The starting design was a 73-residue minibinder with three helices, set against a guanylate cyclase domain-containing protein from a Candidatus Aminicenantes bacterium. All structures and binding outcomes described here were predicted by computation, and none was measured.

Target sequence: MGSRRRFDYTAIGDTVNLASRLEGACKIYRVPILIGESSAILVRRELLLREVDVVRVVGKTTPVRIYEIIAEKEKATPQEEERVRLFEEALRFYREKAWPEAKIRFELLRDDSLARLYVHRCQEIIEHPPPPDYDGVFVLESK

Starting design: SDEEEEREERKIFYRSLLKEMKKEALAKAKSKKDKRLIRKRYKIMFDFNKKHPNRFARIMEGKPGDPDEEDDQ

Helix 2 laid I44, M45 and F48 on a hydrophobic patch around target V43, L47 and I69. Helix 1 touched target F7 and I12, helix 3 covered target L42, and the acidic tail paired with target R45. Each step was compared with the parent sequence, the best design up to that point. Substitutions always refer to the binder.

## Step 1: Helices 1 and 3

R10F+Y14F+E61K appeared detrimental to predicted binding. F10 lost the arginine's contact with target F7, and F14, lacking the tyrosine hydroxyl, only grazed target I12. K61 still lay against target A11 despite its reversed charge. No single cause could be identified, and the parent sequence stayed.

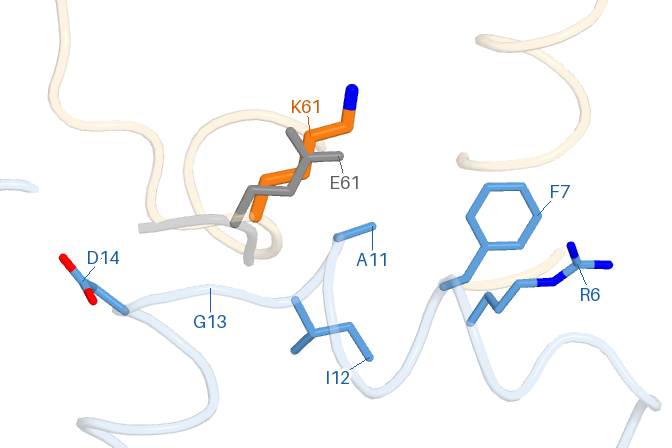
E61K, with the old side chain gray, the new one orange, and target residues including F7, A11 and I12 blue. Here and below, any dashes link polar atoms that lie close in one sampled model; some don't hold up in repeat predictions, and the text doesn't count them.

## Step 2: Helix 2 and the tail

Of the parent sequence and the Y42M+I44Y+G65I variant, the better predicted binder was the parent, by far. Y42 had rested on target I33, and I44 among target L47, I69 and A71. The variant could not be placed reliably, so crowding by the larger Y44 was only a possibility.

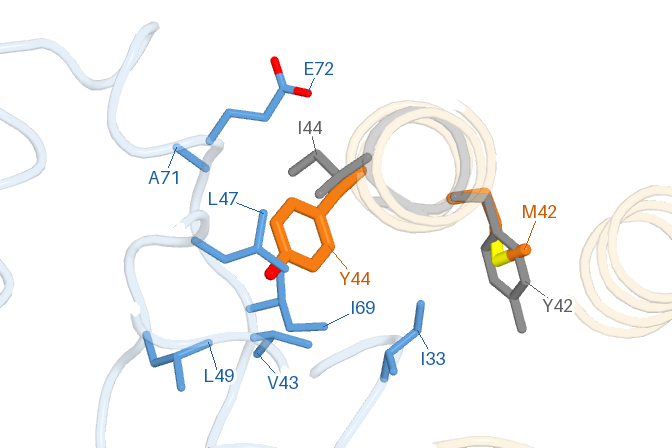
I44Y and Y42M, with the variant laid onto the earlier pose beside target I33, L47, I69 and A71.

## Step 3: Positions 6, 60 and 61

E6D+M60I+E61R left the design a much weaker binder in the prediction. D6 gained a salt bridge to target R6, but position 60 traded a backbone hydrogen bond to target T15 for packing against target L18, and R61 left target A11. The binder shifted, parting H52 from target E46 and I59 from target L42, losses that probably outweighed the new ion pair.

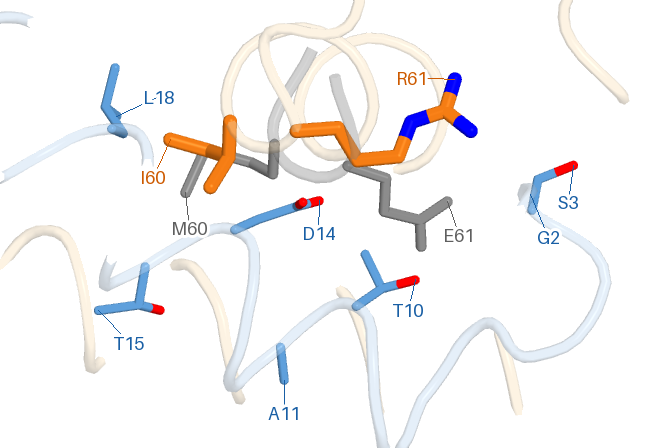
M60I and E61R near target A11, T15 and L18.

## Step 4: Across the three helices

E3A+R41Q+I59V appeared beneficial to modelled binding, and the variant became the parent sequence. R41 had paired with target E68 and hydrogen-bonded to the backbone of target I69 and I70. The shorter, neutral Q41 bonded to the backbone of target I33 and I69, while binder K40 took over the bond to I70. V59 kept the packing on target S39 and L42 without the bond to target T15, and position 3 made no lasting contact. Glutamine's amide, both donor and acceptor, plausibly suited the exposed backbone, but its contribution was not isolated.

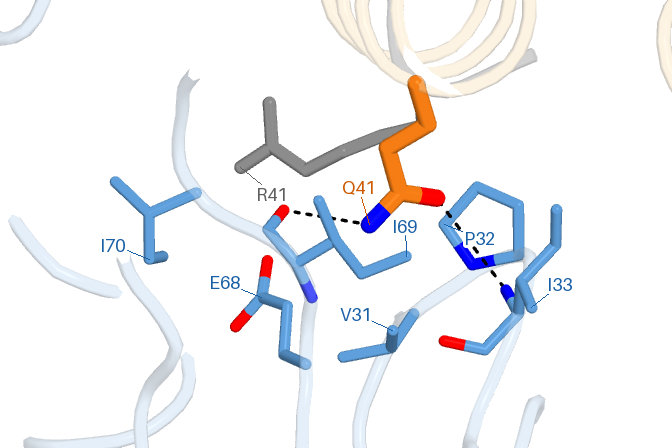
R41Q beside target P32, I33, E68, I69 and I70.

## Step 5: Three arginines

Between the parent sequence and R10Y+R55S+R58V, the prediction strongly favored the parent. R55 had formed a salt bridge with target E46 and a hydrogen bond to the backbone of target L42; serine, probably too short, made neither. The binder adopted a different pose, with position 10 moving from target F7 to I12, and V58 meeting target T15, A19 and S39.

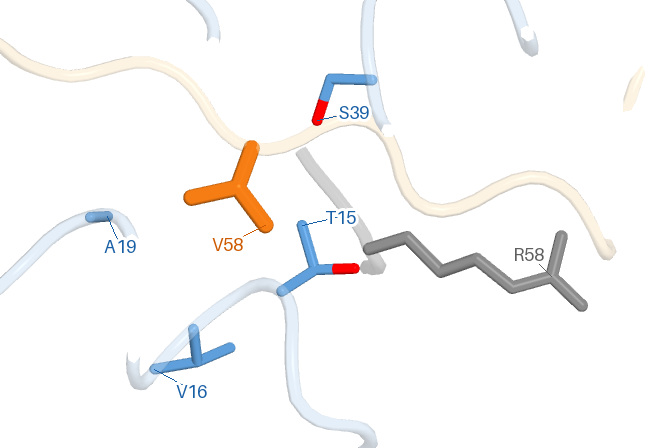
R58V near target T15, A19 and S39, with the old binder laid onto the new pose.

## Step 6: Helix 3 and the tail

M60V+G65L+P67V yielded a weaker predicted binder. Position 60 moved from target V16 to T15. Neither L65 nor V67 held the target, so the proline's contact with target I41 disappeared, as did the salt bridge from D68 to target R45. Replacing glycine and proline may have altered the tail's path.

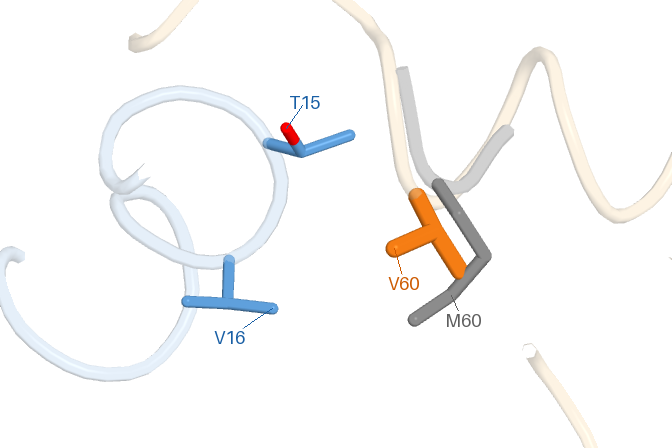
M60V beside target T15 and V16.

## Step 7: Positions 13, 47 and 61

F13I+D47K+E61W appeared highly detrimental to computed binding. K47 replaced a repulsion from target E72 with a salt bridge, although it lay near target K75, and W61 packed against target I12. However, I13 lost the phenyl ring's contact with target F7, the binder shifted, and P67 left target I41. These changes may have masked any benefit from the new charge pair.

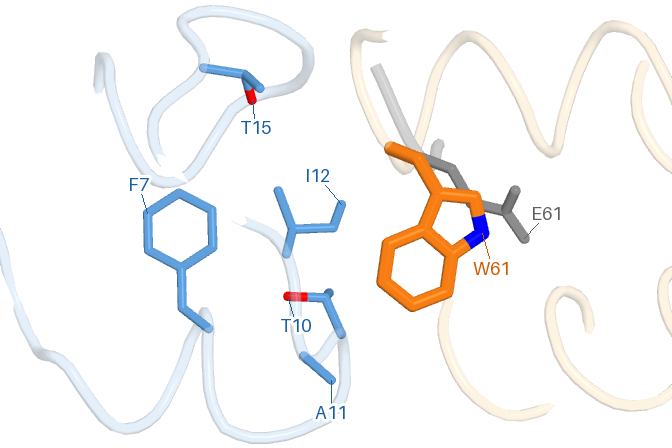
E61W near target F7, A11 and I12.

## Step 8: Charges in helices 1 and 2

Of the parent sequence and the E9R+R10D+Q41R variant, neither was clearly the better predicted binder, and the parent was kept. Positions 9 and 10 lost their contacts with target S3 and F7. In a shifted pose, R41 regained its bonds to target E68 and I70, while K40 lost its bond to the latter. Either the changes offset one another or these helix 1 contacts mattered little.

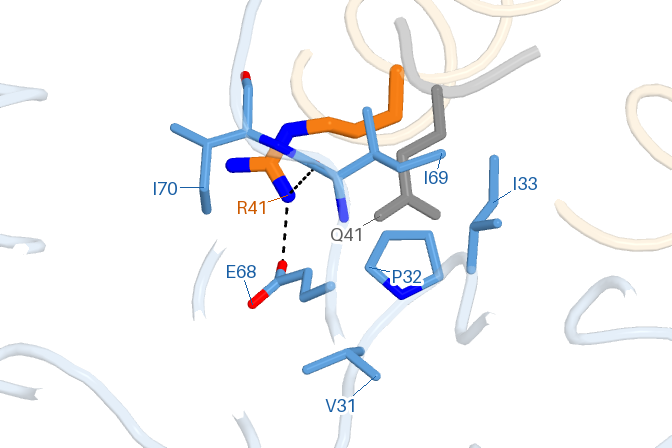
Q41R beside target P32, E68, I69 and I70.

## Step 9: Two methionines and a glycine

M45K+M60I+G62L left a far weaker predicted binder with no dependable placement. M45 had packed against target I69 and M60 against target V16, while G62 had no stable contact. Putting a charged lysine on the hydrophobic patch was a plausible, unproven cause.

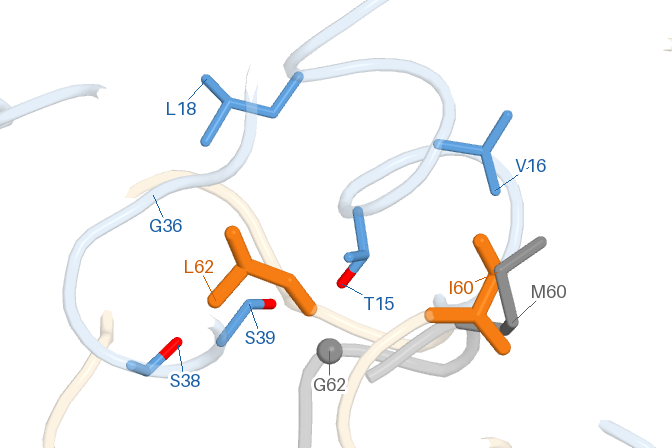
M60I and G62L, with the variant laid onto the earlier pose near target T15, V16 and S39.

## Step 10: Aromatic side chains

I44W+F48W+R58F appeared very damaging to modelled binding. I44 and F48 had together covered target V43, E46, L47, I69 and A71, whereas R58 only brushed target L42. No convincing complex emerged, perhaps because two tryptophans exceeded the available room.

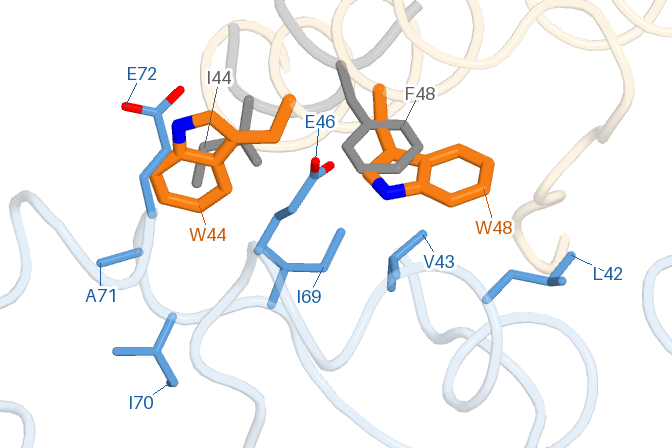
I44W and F48W with target V43, E46, I69 and A71.

## Step 11: Positions 36, 47 and 66

Of the parent sequence and the R36A+D47R+D66Y variant, the better predicted binder was the variant, which was carried forward. R47 turned the repulsion from target E72 into a salt bridge and packed against that residue, as I44 now did, although target K75 was close to the new positive charge. Where D66 had only skimmed target L42, Y66 spread over target I41, L42 and R45, while P67 and D68 gave up their contacts. Position 36 stayed unengaged. Charge matching and aromatic packing probably helped, though step 7 showed that a cation at 47 guaranteed no gain.

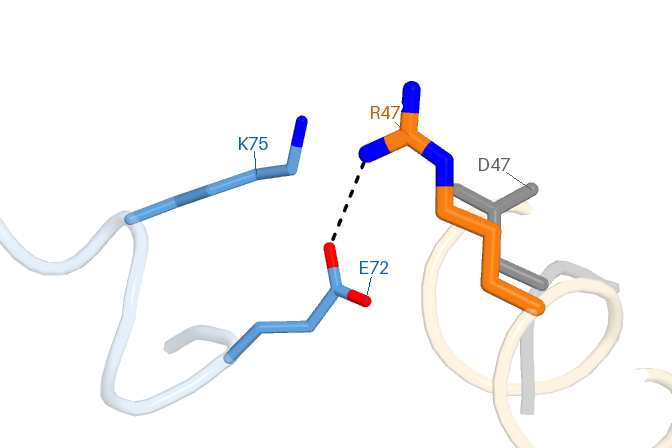
D47R beside target E72 and K75.

## Step 12: The N-terminus and helix 3

D2S+N54R+R58Y left the design about as good a binder in the prediction, and the parent sequence stayed. Positions 2 and 54 had no lasting contacts before or after. Y58 and R55 gained packing on target L42, but Y66 lost target R45, apparently an even exchange.

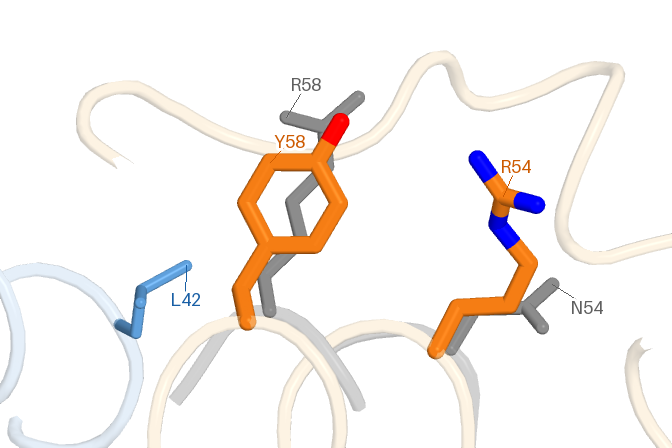
R58Y and N54R with target L42.

## Step 13: Positions 41, 52 and 65

Q41T+H52K+G65W appeared detrimental to predicted binding. T41 touched target I69 but made none of glutamine's hydrogen bonds to the target backbone, probably for lack of reach. K52 lost the histidine's contact with target E46. W65 found target I41, but with the binder in a different pose.

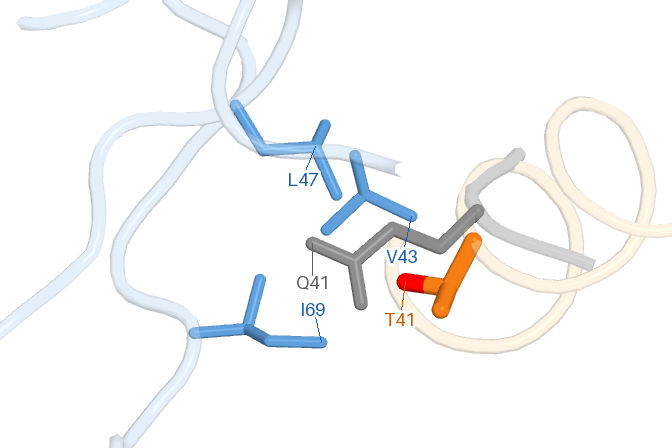
Q41T near target V43, L47 and I69, with the old binder laid onto the new pose.

## Step 14: Positions 48, 55 and 66

Between the parent sequence and F48V+R55G+Y66R, the parent was expected to bind far better. The substitutions removed the phenyl ring on target V43 and L47, the salt bridge to target E46, and the tyrosine on target I41 and L42. Losing so much along one target helix probably explained why the variant found no reliable position.

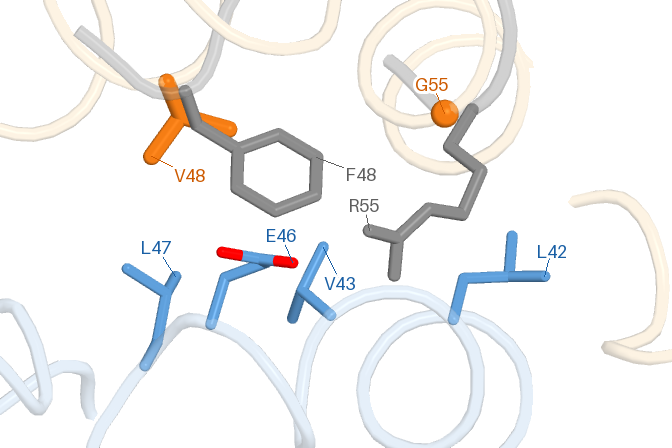
F48V and R55G with target L42, V43, E46 and L47.

## Step 15: Positions 28, 61 and 64

K28H+E61Y+P64F gave a weaker modelled binder. H28 lost the salt bridge to target E23, and Y61 left target T10. F64 reached target L22 and I35, but the binder shifted and Y66 lost its packing on target I41, L42 and R45. The new hydrophobic contact apparently did not repay these losses.

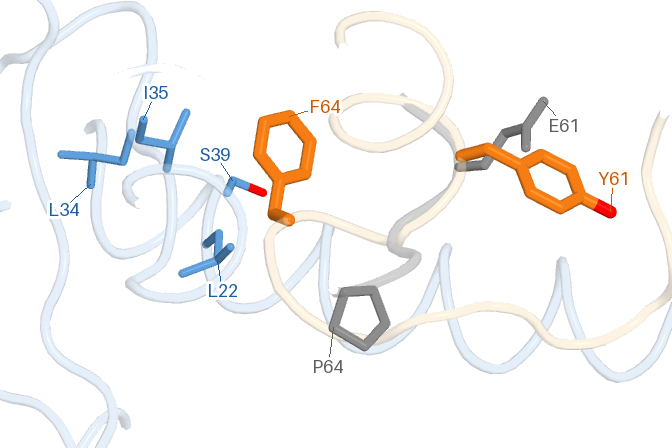
P64F and E61Y near target L22 and I35, with the old binder laid onto the new pose.

## Step 16: Along helix 2

L37M+I38T+F48W appeared strongly detrimental to computed binding. M37 and T38 both still met target P32, and W48 kept target V43 and L47 but lost E46. Farther away, K40 lost its bond to target I70, and Y66 left target I41 and L42. The larger ring may have disturbed the fit, though the local contacts hardly explained so large a decline.

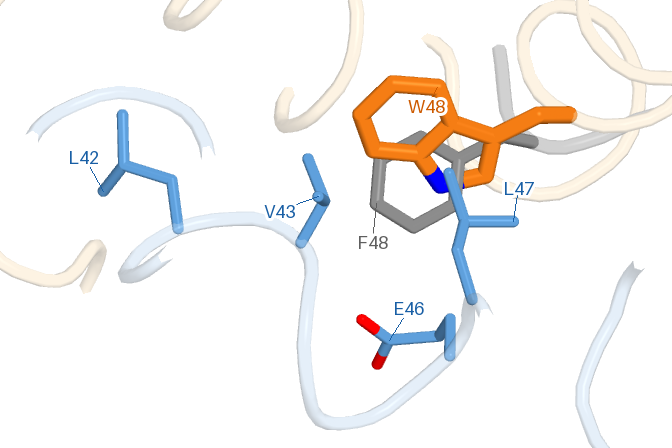
F48W beside target V43, E46 and L47.

## The resulting design

The best design overall came from step 11 and carried E3A+R36A+R41Q+D47R+I59V+D66Y. It was predicted to bind better than the starting design, with a confidently modelled interface.

Final sequence: SDAEEEREERKIFYRSLLKEMKKEALAKAKSKKDKALIRKQYKIMFRFNKKHPNRFARVMEGKPGYPDEEDDQ

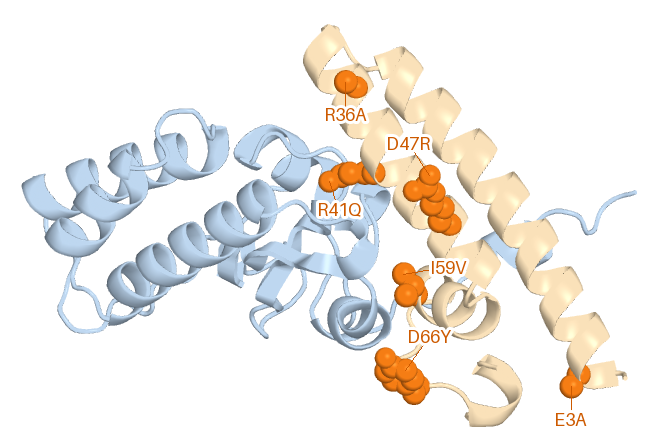
The final complex, with the target pale blue, the binder pale orange, and side chains that differ from the start as orange spheres.

## What the predictions favored

Because substitutions came in groups, preferences at single positions remained inferences. Helix 2 carried most of the interface, with L37 and I38 on target P32, Y42 on target I33, and the aliphatic I44 and M45 and the phenyl ring of F48 on the hydrophobic patch. Position 41 favored a polar side chain long enough to reach the target backbone, either glutamine or arginine.

Around this core, the predictions favored cations at 28, 40, 47, 51 and 55, facing target E23, E80, E72, E74 and E46, respectively. A branched hydrophobic residue at 59 and a tyrosine at 66 covered the surface around target L42. The predictions disfavored combinations that put large aromatics at 44, a charge at 45, or a larger or smaller residue at 48, as well as those that shortened 41 to threonine, removed the arginine at 55, or drew the tail off the target.